Q: How can a small helical binder hold on to a sheet of beta strands that displays mostly valine, leucine, proline and phenylalanine, with few charges to pair with? The target is a PEP-CTERM sorting domain-containing protein from a Planctomycetota bacterium.

Target sequence: MMKTFRSLLAVVLVAGLAAAAQAQDLTVTVNGDFANGGSIVWDLTGAPADAPTAILASMDDTGFSIGPFLTLDIGPQIVPVAVGPTDANGELSHTLNFPALPPSINVNSITFYSQAVSLAAGPPMFGFAVSDVESATVN

Starting minibinder: MSEKEEIKIFALAFYDPILDALEDYKKNPFAKLLFGFSDEEIDEKIKEFKESMEKYLEEVDKLD

Computed backbone of the complex, before any changes:
């Protein structure tokens, strides 16, 4: 039995629980003007400052695994919309400006799902913060 | 396995699938049409996220 792995796993569980308590505020919001030539804005708040973070989007909500440690609610095909460290305020955002689409492409009533994940602590602590799922419909 | 190696495994579990998804994005013309990232923008995101990963792993190497 790997005693070091069990000790690290206990630290990860404690850090993950603390990160999950902090991540009750981890929030991604999605807003948009979905007319042709419009935009979608993803805003993430409530992460630790300067934390490794991703805002992910998917057309499906059936799950995506991050190793054996965490399963996101969205997926399985994910699109990372924003990656980075968060800024000094624990925030990250991205604006997508739609290109003008050909008339033959109908994007009315497309629903997609967004979820964010962050490493909640730096070494030697380890844990994830995960947002609730934000659904959005592009018209 | 050392504690450093275990921490690196957990960190890579975060980084690797997201980096893979960024590479797969470049191969999906419908995702590019709907979400609008150019290959150059994706390559910039990959570079930035790899740099974040390398910095994180360097900080792990400083432990002990």
């Amino acid at each position: 039995m790997m005693k070091t792995f069990r000790s690290l796993l206990a630290v990860v569980l404690v850090a993950g629980l603390a990160a999950a308590a902090q991540a009750q505020d981890l929030t991604v919001t999605v807003n948009g003007d979905f007319a042709n030539g419009g935009s979608i804005v993803w805003d993430l708040t409530g992460a630790p400052a300067d934390a490794p973070t991703a805002i992910l989007a998917s057309m499906d909500d059936t799950g995506f695994s991050i190793g054996p440690f965490l399963t996101l609610d969205i997926g399985p095909q994910i699109v990372p919309v924003a990656v980075g460290p968060t800024d000094a305020n624990g925030e990250l955002s991205h604006t997508l400006n739609f290109p003008a689409l050909p008339p033959s492409i109908n994007v009315n009533s497309i629903t997609f799902y967004s979820q964010a994940v962050s490493l909640a602590a730096g070494p030697p602590m380890f844990g994830f913060a995960v947002s609730d799922v934000e659904s959005a419909t592009v018209n | 396995m050392s504690e450093k190696e275990e921490i690196k495994i957990f960190a890579l579990a975060f980084y690797d699938p997201i980096l893979d998804a960024l590479e797969d994005y470049k191969k999906n013309p419908f995702a590019k049409l709907l979400f609008g990232f150019s290959d150059e923008e994706i390559d910039e995101k990959i570079k930035e996220f790899k740099e974040s990963m390398e910095k994180y792993l360097e900080e792990v190497d400083k432990l002990d």

A: Such a surface offers nonpolar side chains to bury and backbone groups to hydrogen bond with. The binder's first helix lays F14 against target V117, L119 and F128, and I18 against target A54 and P80. Its second helix reaches target V79, and its third runs from target V83 to P123. All structures and binding changes here come from computation, not measurement.

Q: What do F10G, K45M, E48K and V60A do together?

A: Computed binding goes up, and all four carry forward. Binder M45 trades lysine's hydrogen bond to the target V81 backbone for packing along P80 to V83. Binder K48 and Y56 gain hydrogen bonds to the target backbone at V83 and A121, respectively. The smaller G10 and A60 nearly let go of target F69, F126 and P123. No single substitution can take the credit.

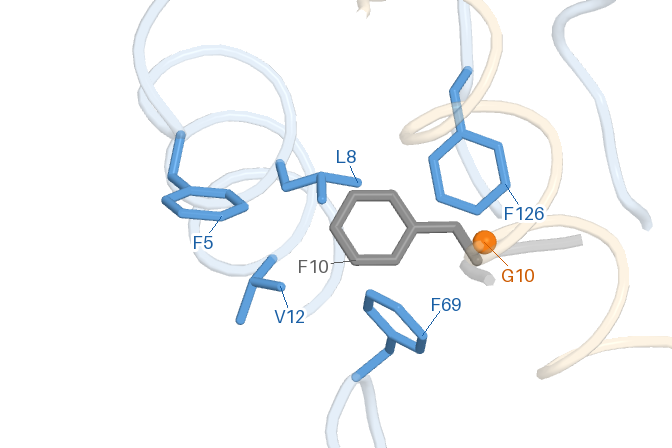
F10G near target F69 and F126, with the old side chain gray, the new residue orange and target residues blue. These views use one predicted model apiece and draw its polar contacts as dashes; only those that persist from model to model count as bonds in the text.

Q: What about F49Y, in the third helix?

A: It brings a predicted loss. Either ring rests on target V83, but binder M45 loses target P80 and binder Y56 loses its hydrogen bond. The added hydroxyl may be poorly suited to these nonpolar surroundings.

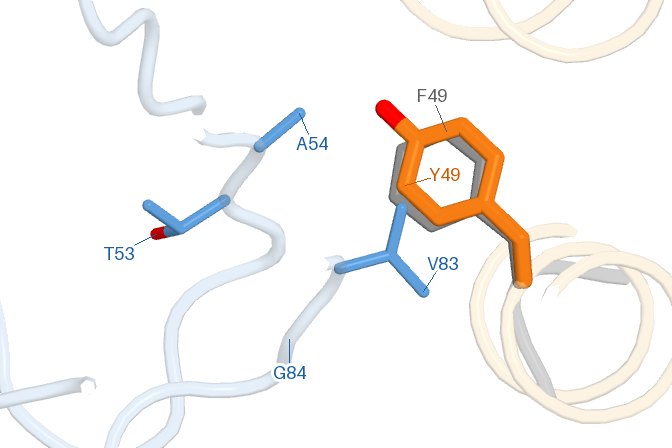
F49Y beside target T53, A54, V83 and G84.

Q: And I18K, in the first helix?

A: Computed binding goes down sharply. Isoleucine sits against target A54 and P80, whereas with lysine the binder cannot be reliably placed. Burying a charge in that greasy patch is probably too costly.

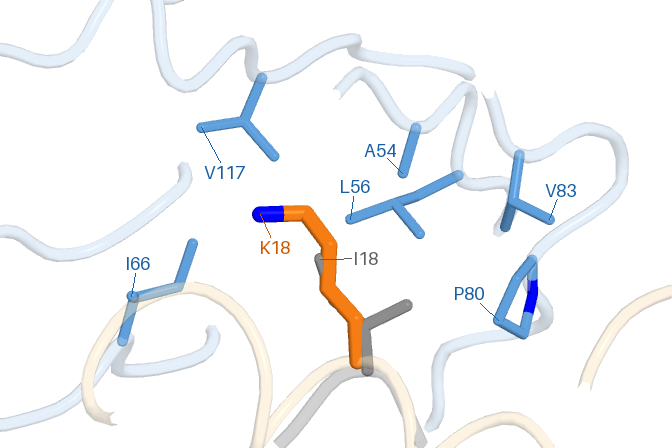
I18K among target A54, L56, P80 and V83.

Q: How does E59Q fare?

A: The predicted effect is neutral, so it is not kept. Glutamine leans on target P123 as glutamate does, suggesting that the charge matters little. Binder I7 and L63 also reach that proline, without evident benefit.

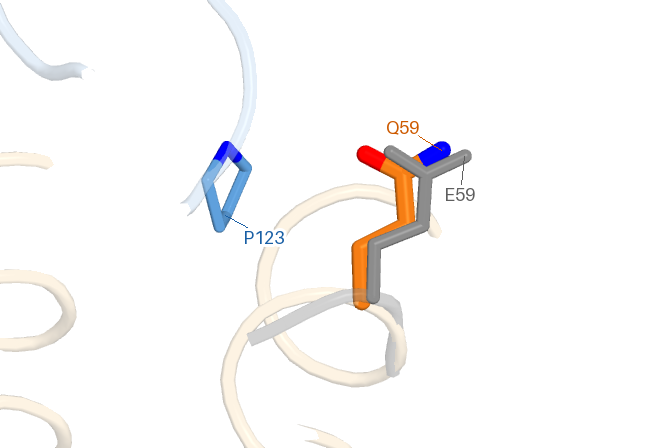
E59Q next to target P123.

Q: What happens with E6I?

A: Computed binding holds about level, and E6 stays. Neither side chain has a lasting target partner, so the extra hydrophobic surface seems to go unused. Binder M45 slips off target P80 and V81 at no apparent cost.

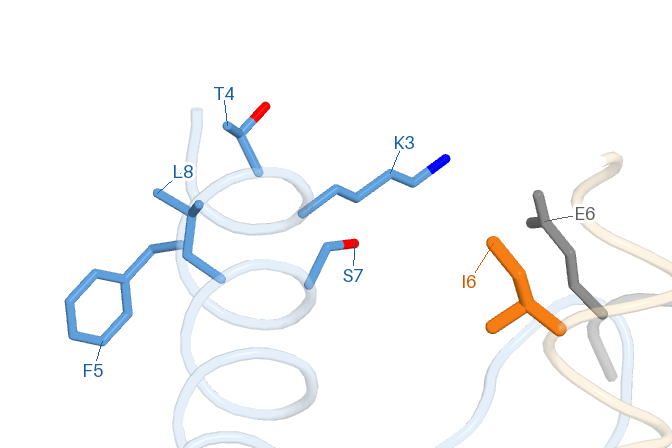
E6I near target T4, F5 and L8.

Q: And E59A?

A: There is essentially no predicted change, and it is set aside. Even alanine touches target P123, so this contact apparently needs neither glutamate's length nor its charge.

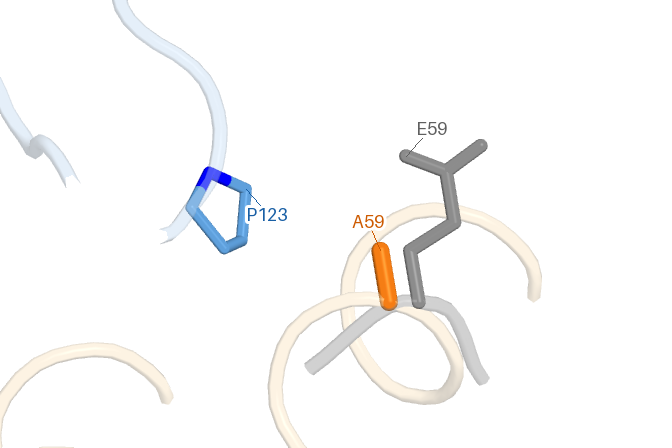
E59A beside target P123.

Q: What does Y56E do?

A: The predicted effect is negative. The binder's tyrosine covers target P52, L119, G122 and P123 and hydrogen bonds to the A121 backbone. Glutamate keeps only the P52 contact, and binder I7 and L63 lose target P124. A carboxylate is probably a poor replacement for a broad ring among prolines and leucine.

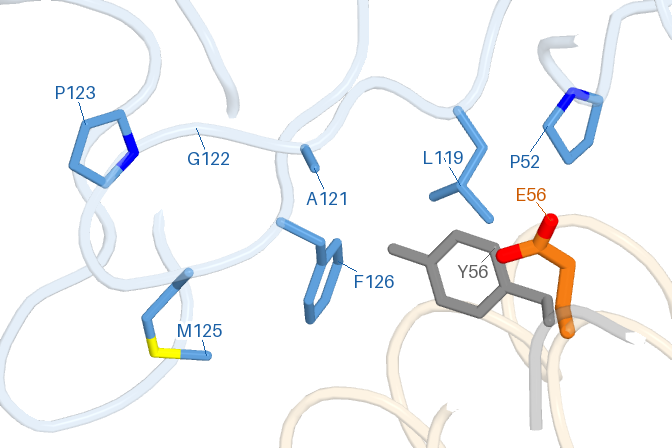
Y56E among target P52, L119, A121 and P123.

Q: How about E3D?

A: Computed binding is about unchanged, so E3 remains. Glutamate only grazes target P124, leaving little to lose when the shorter aspartate falls out of reach.

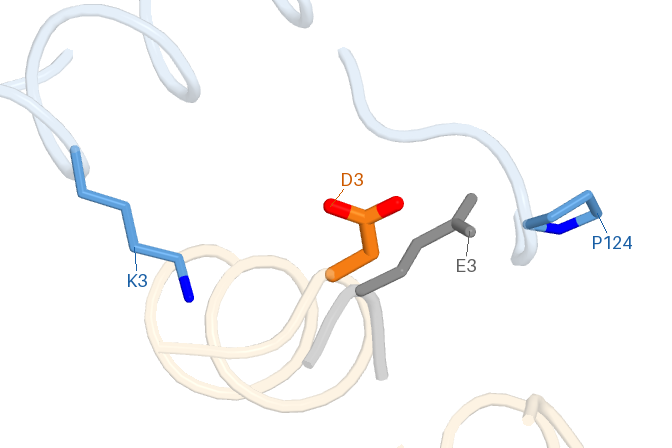
E3D near target K3 and P124.

Q: Suppose a variant combines Y15A, L22R, F35Y and F37M?

A: That gives a predicted loss. Binder A15 and R22 give up target P52 and P80, respectively, while M37 keeps target H94 but loses V81. In a shifted pose, binder Y35 hydrogen bonds to the target P80 backbone and, through its own backbone, to target H94. These bonds may not repay the lost nonpolar packing, though the four effects cannot be separated.

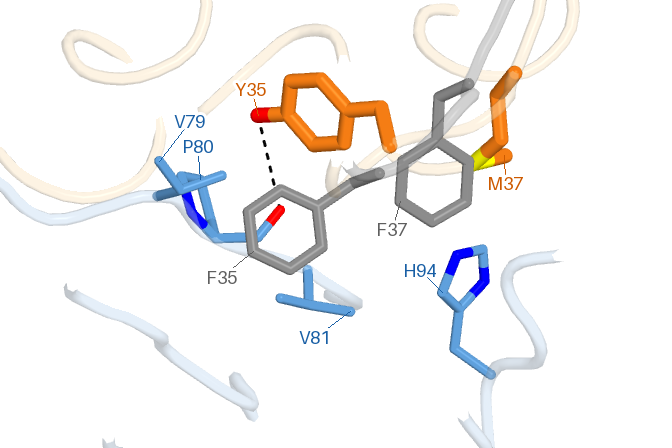
F35Y and F37M with target V79, P80, V81 and H94.

Q: What of M1F, E6Y, G10L and F49E?

A: The predicted loss is large, and no dependable bound arrangement emerges. Beforehand, binder M1 and E6 have no stable partners, G10 skims target F69, F126 and F128, and F49 covers target V83. A charge beside that valine or crowding by leucine could be responsible, but there are no new contacts to judge from.

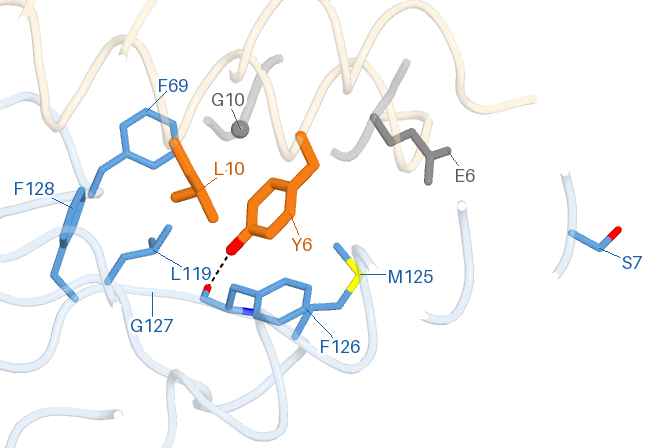
G10L and E6Y near target S7, F69, F126 and F128.

Q: What follows from P17T?

A: A predicted gain, making this the best design so far. Proline contacts target F64, while threonine reaches both F64 and I66. The binder resettles, bringing I7 onto target F126, I9 onto target F69 and F14 onto target A54, though F14 leaves target P52 and S118. Threonine also restores the backbone NH that proline lacks, so a more regular first helix may contribute.

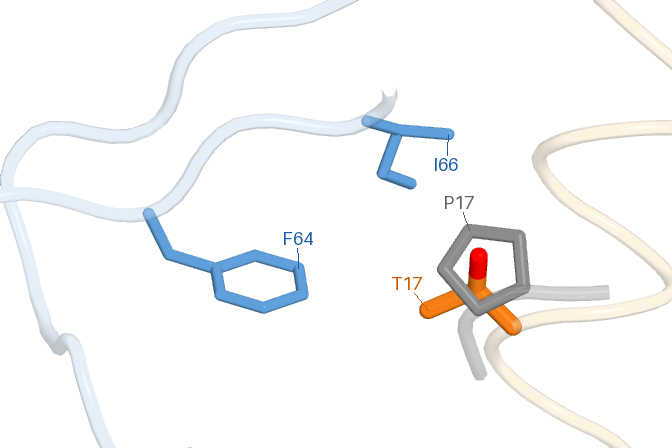
P17T beside target F64 and I66.

Q: With T17 in place, what do I7H, G10A, A13E and L22F do?

A: Computed binding goes down. Binder H7 adds a hydrogen bond to the target F126 backbone, A10 settles against target F69 and F128, and F22 keeps leucine's partners. However, binder E13 puts a charge against target I66 and F69, I18 loses target L56, and Y25 loses its packing and hydrogen bond at target P80. Any of these could outweigh the additions.

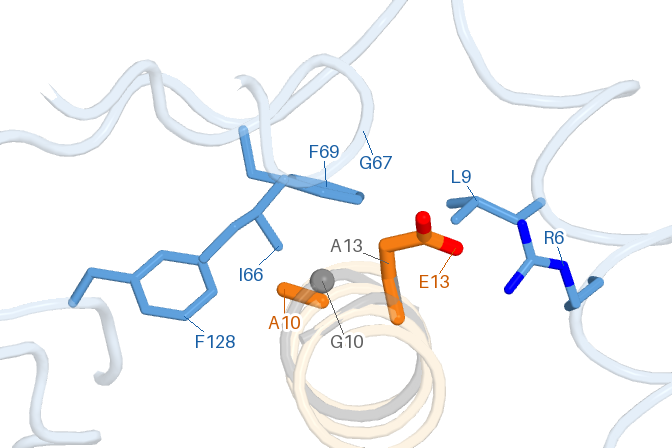
A13E and G10A near target I66, G67, F69 and F128.

Q: And I18S, M45L, S52A and M53L?

A: The predicted effect is strongly negative. Binder I18 nests among target A54, L56 and V83, and serine holds none of them. Binder L53 only brushes target P52 and L119, which methionine covers, while positions 45 and 52 keep similar contacts. Losing isoleucine is a plausible main cause given I18K, although this variant does not isolate it.

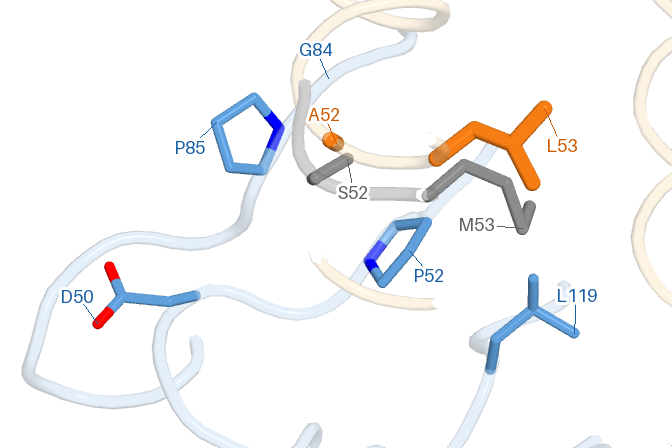
S52A and M53L with target P52, P85 and L119.

Q: What does D64N do?

A: Computed binding stays much the same, and D64 is retained. This end residue of the binder has no persistent target contact as either acid or amide.

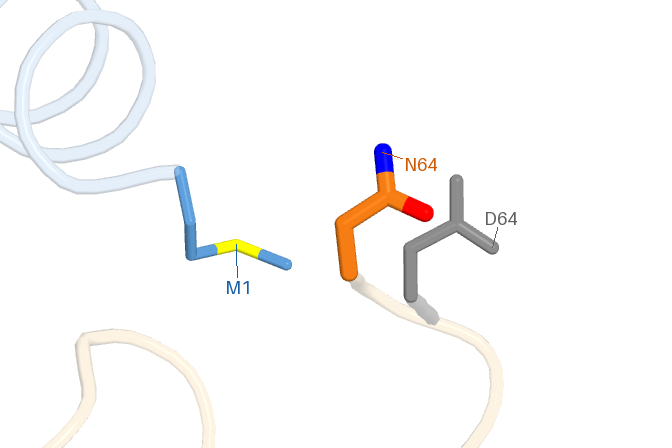
D64N with target M1.

Q: How do A13I, L22F, S52W and L63Y fare?

A: They produce a large predicted loss. Binder I13 adds target F128, W52 adds target G84, and F22 still meets target P80 and V83. But the pose moves: binder positions 7 and 63 lose target F126, I9 loses target F69, and I18 loses target L56. The added bulk may lever the binder out of a closer fit.

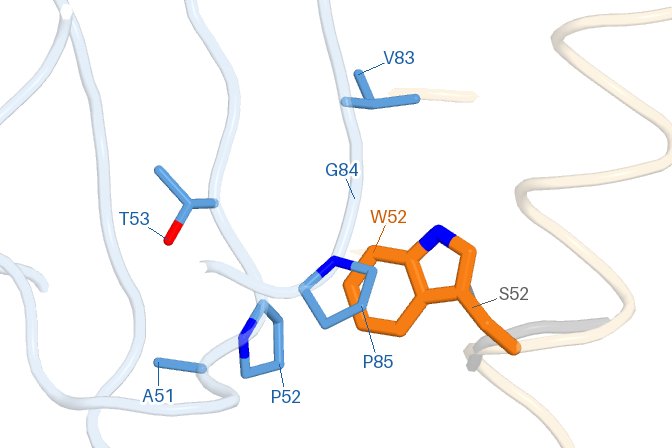
S52W among target P52, G84 and P85.

Q: What about E6M, Y25W, K48Y and K55E?

A: Computed binding goes down. Binder W25 keeps target V79 but loses tyrosine's packing and hydrogen bond at target P80. Binder E55 gives up lysine's salt bridge with target D50 and might repel it. In the altered pose, binder Y48 spreads from target P85 onto P52 and G84, while binder S52 loses both prolines and M6 hardly engages the target. The blame cannot be apportioned.

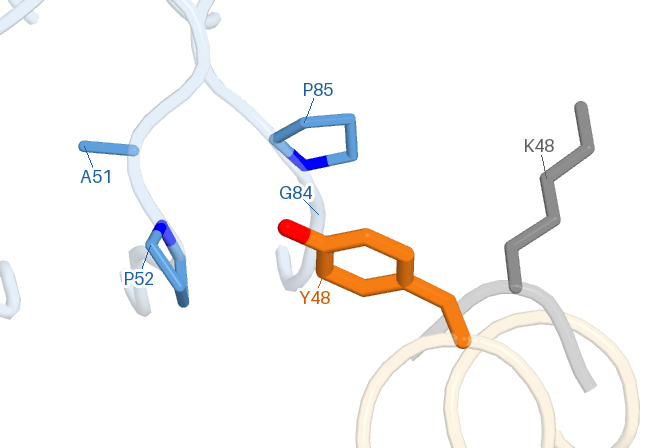
K48Y beside target P52, G84 and P85.

Q: And F49Y, now on the design carrying T17?

A: The predicted effect is negative here too. Phenylalanine lies on target P52, V83 and G84; tyrosine loses G84 and gains no hydrogen bond to the target. As before, the hydroxyl may be shielded from water without compensation.

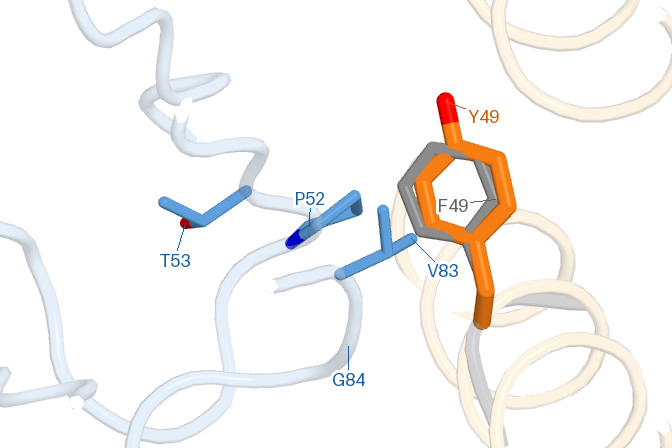
F49Y with target P52, T53, V83 and G84.

Q: Which design comes out best overall?

A: The one carrying F10G, P17T, K45M, E48K and V60A, with a large predicted gain over the start and a confidently modelled interface.

Final sequence: MSEKEEIKIGALAFYDTILDALEDYKKNPFAKLLFGFSDEEIDEMIKKFKESMEKYLEEADKLD

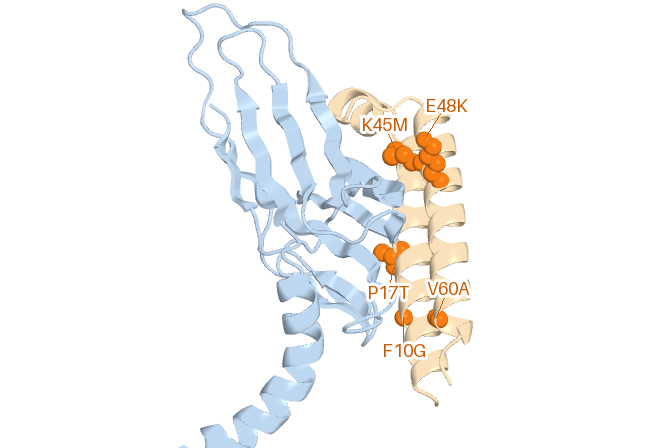
The final complex, with the target pale blue, the binder pale orange and side chains that differ from the start as orange spheres.

Q: So what does this target want from a binder?

A: The predictions favor a nonpolar core on the binder: branched, hydrophobic I18 against target A54, L56 and V83, phenylalanine rather than tyrosine at 49, and aromatic Y56 across target P52, L119 and F126. At binder position 17 they prefer threonine to proline, beside target F64 and I66. Binder F14 also sits centrally, though it is never varied.

Around that core, the favored model has binder Y25 hydrogen bonding to the target P80 backbone, K55 pairing with target D50, and small residues at 10, 13 and 52; evidence for these comes only from combined substitutions. Binder positions 3, 6, 59 and 64 tolerate the single changes tried. The predictions argue against charge at 18 or 56, a hydroxyl at 49, and several bulky additions at once, whose new contacts can come at the expense of existing ones.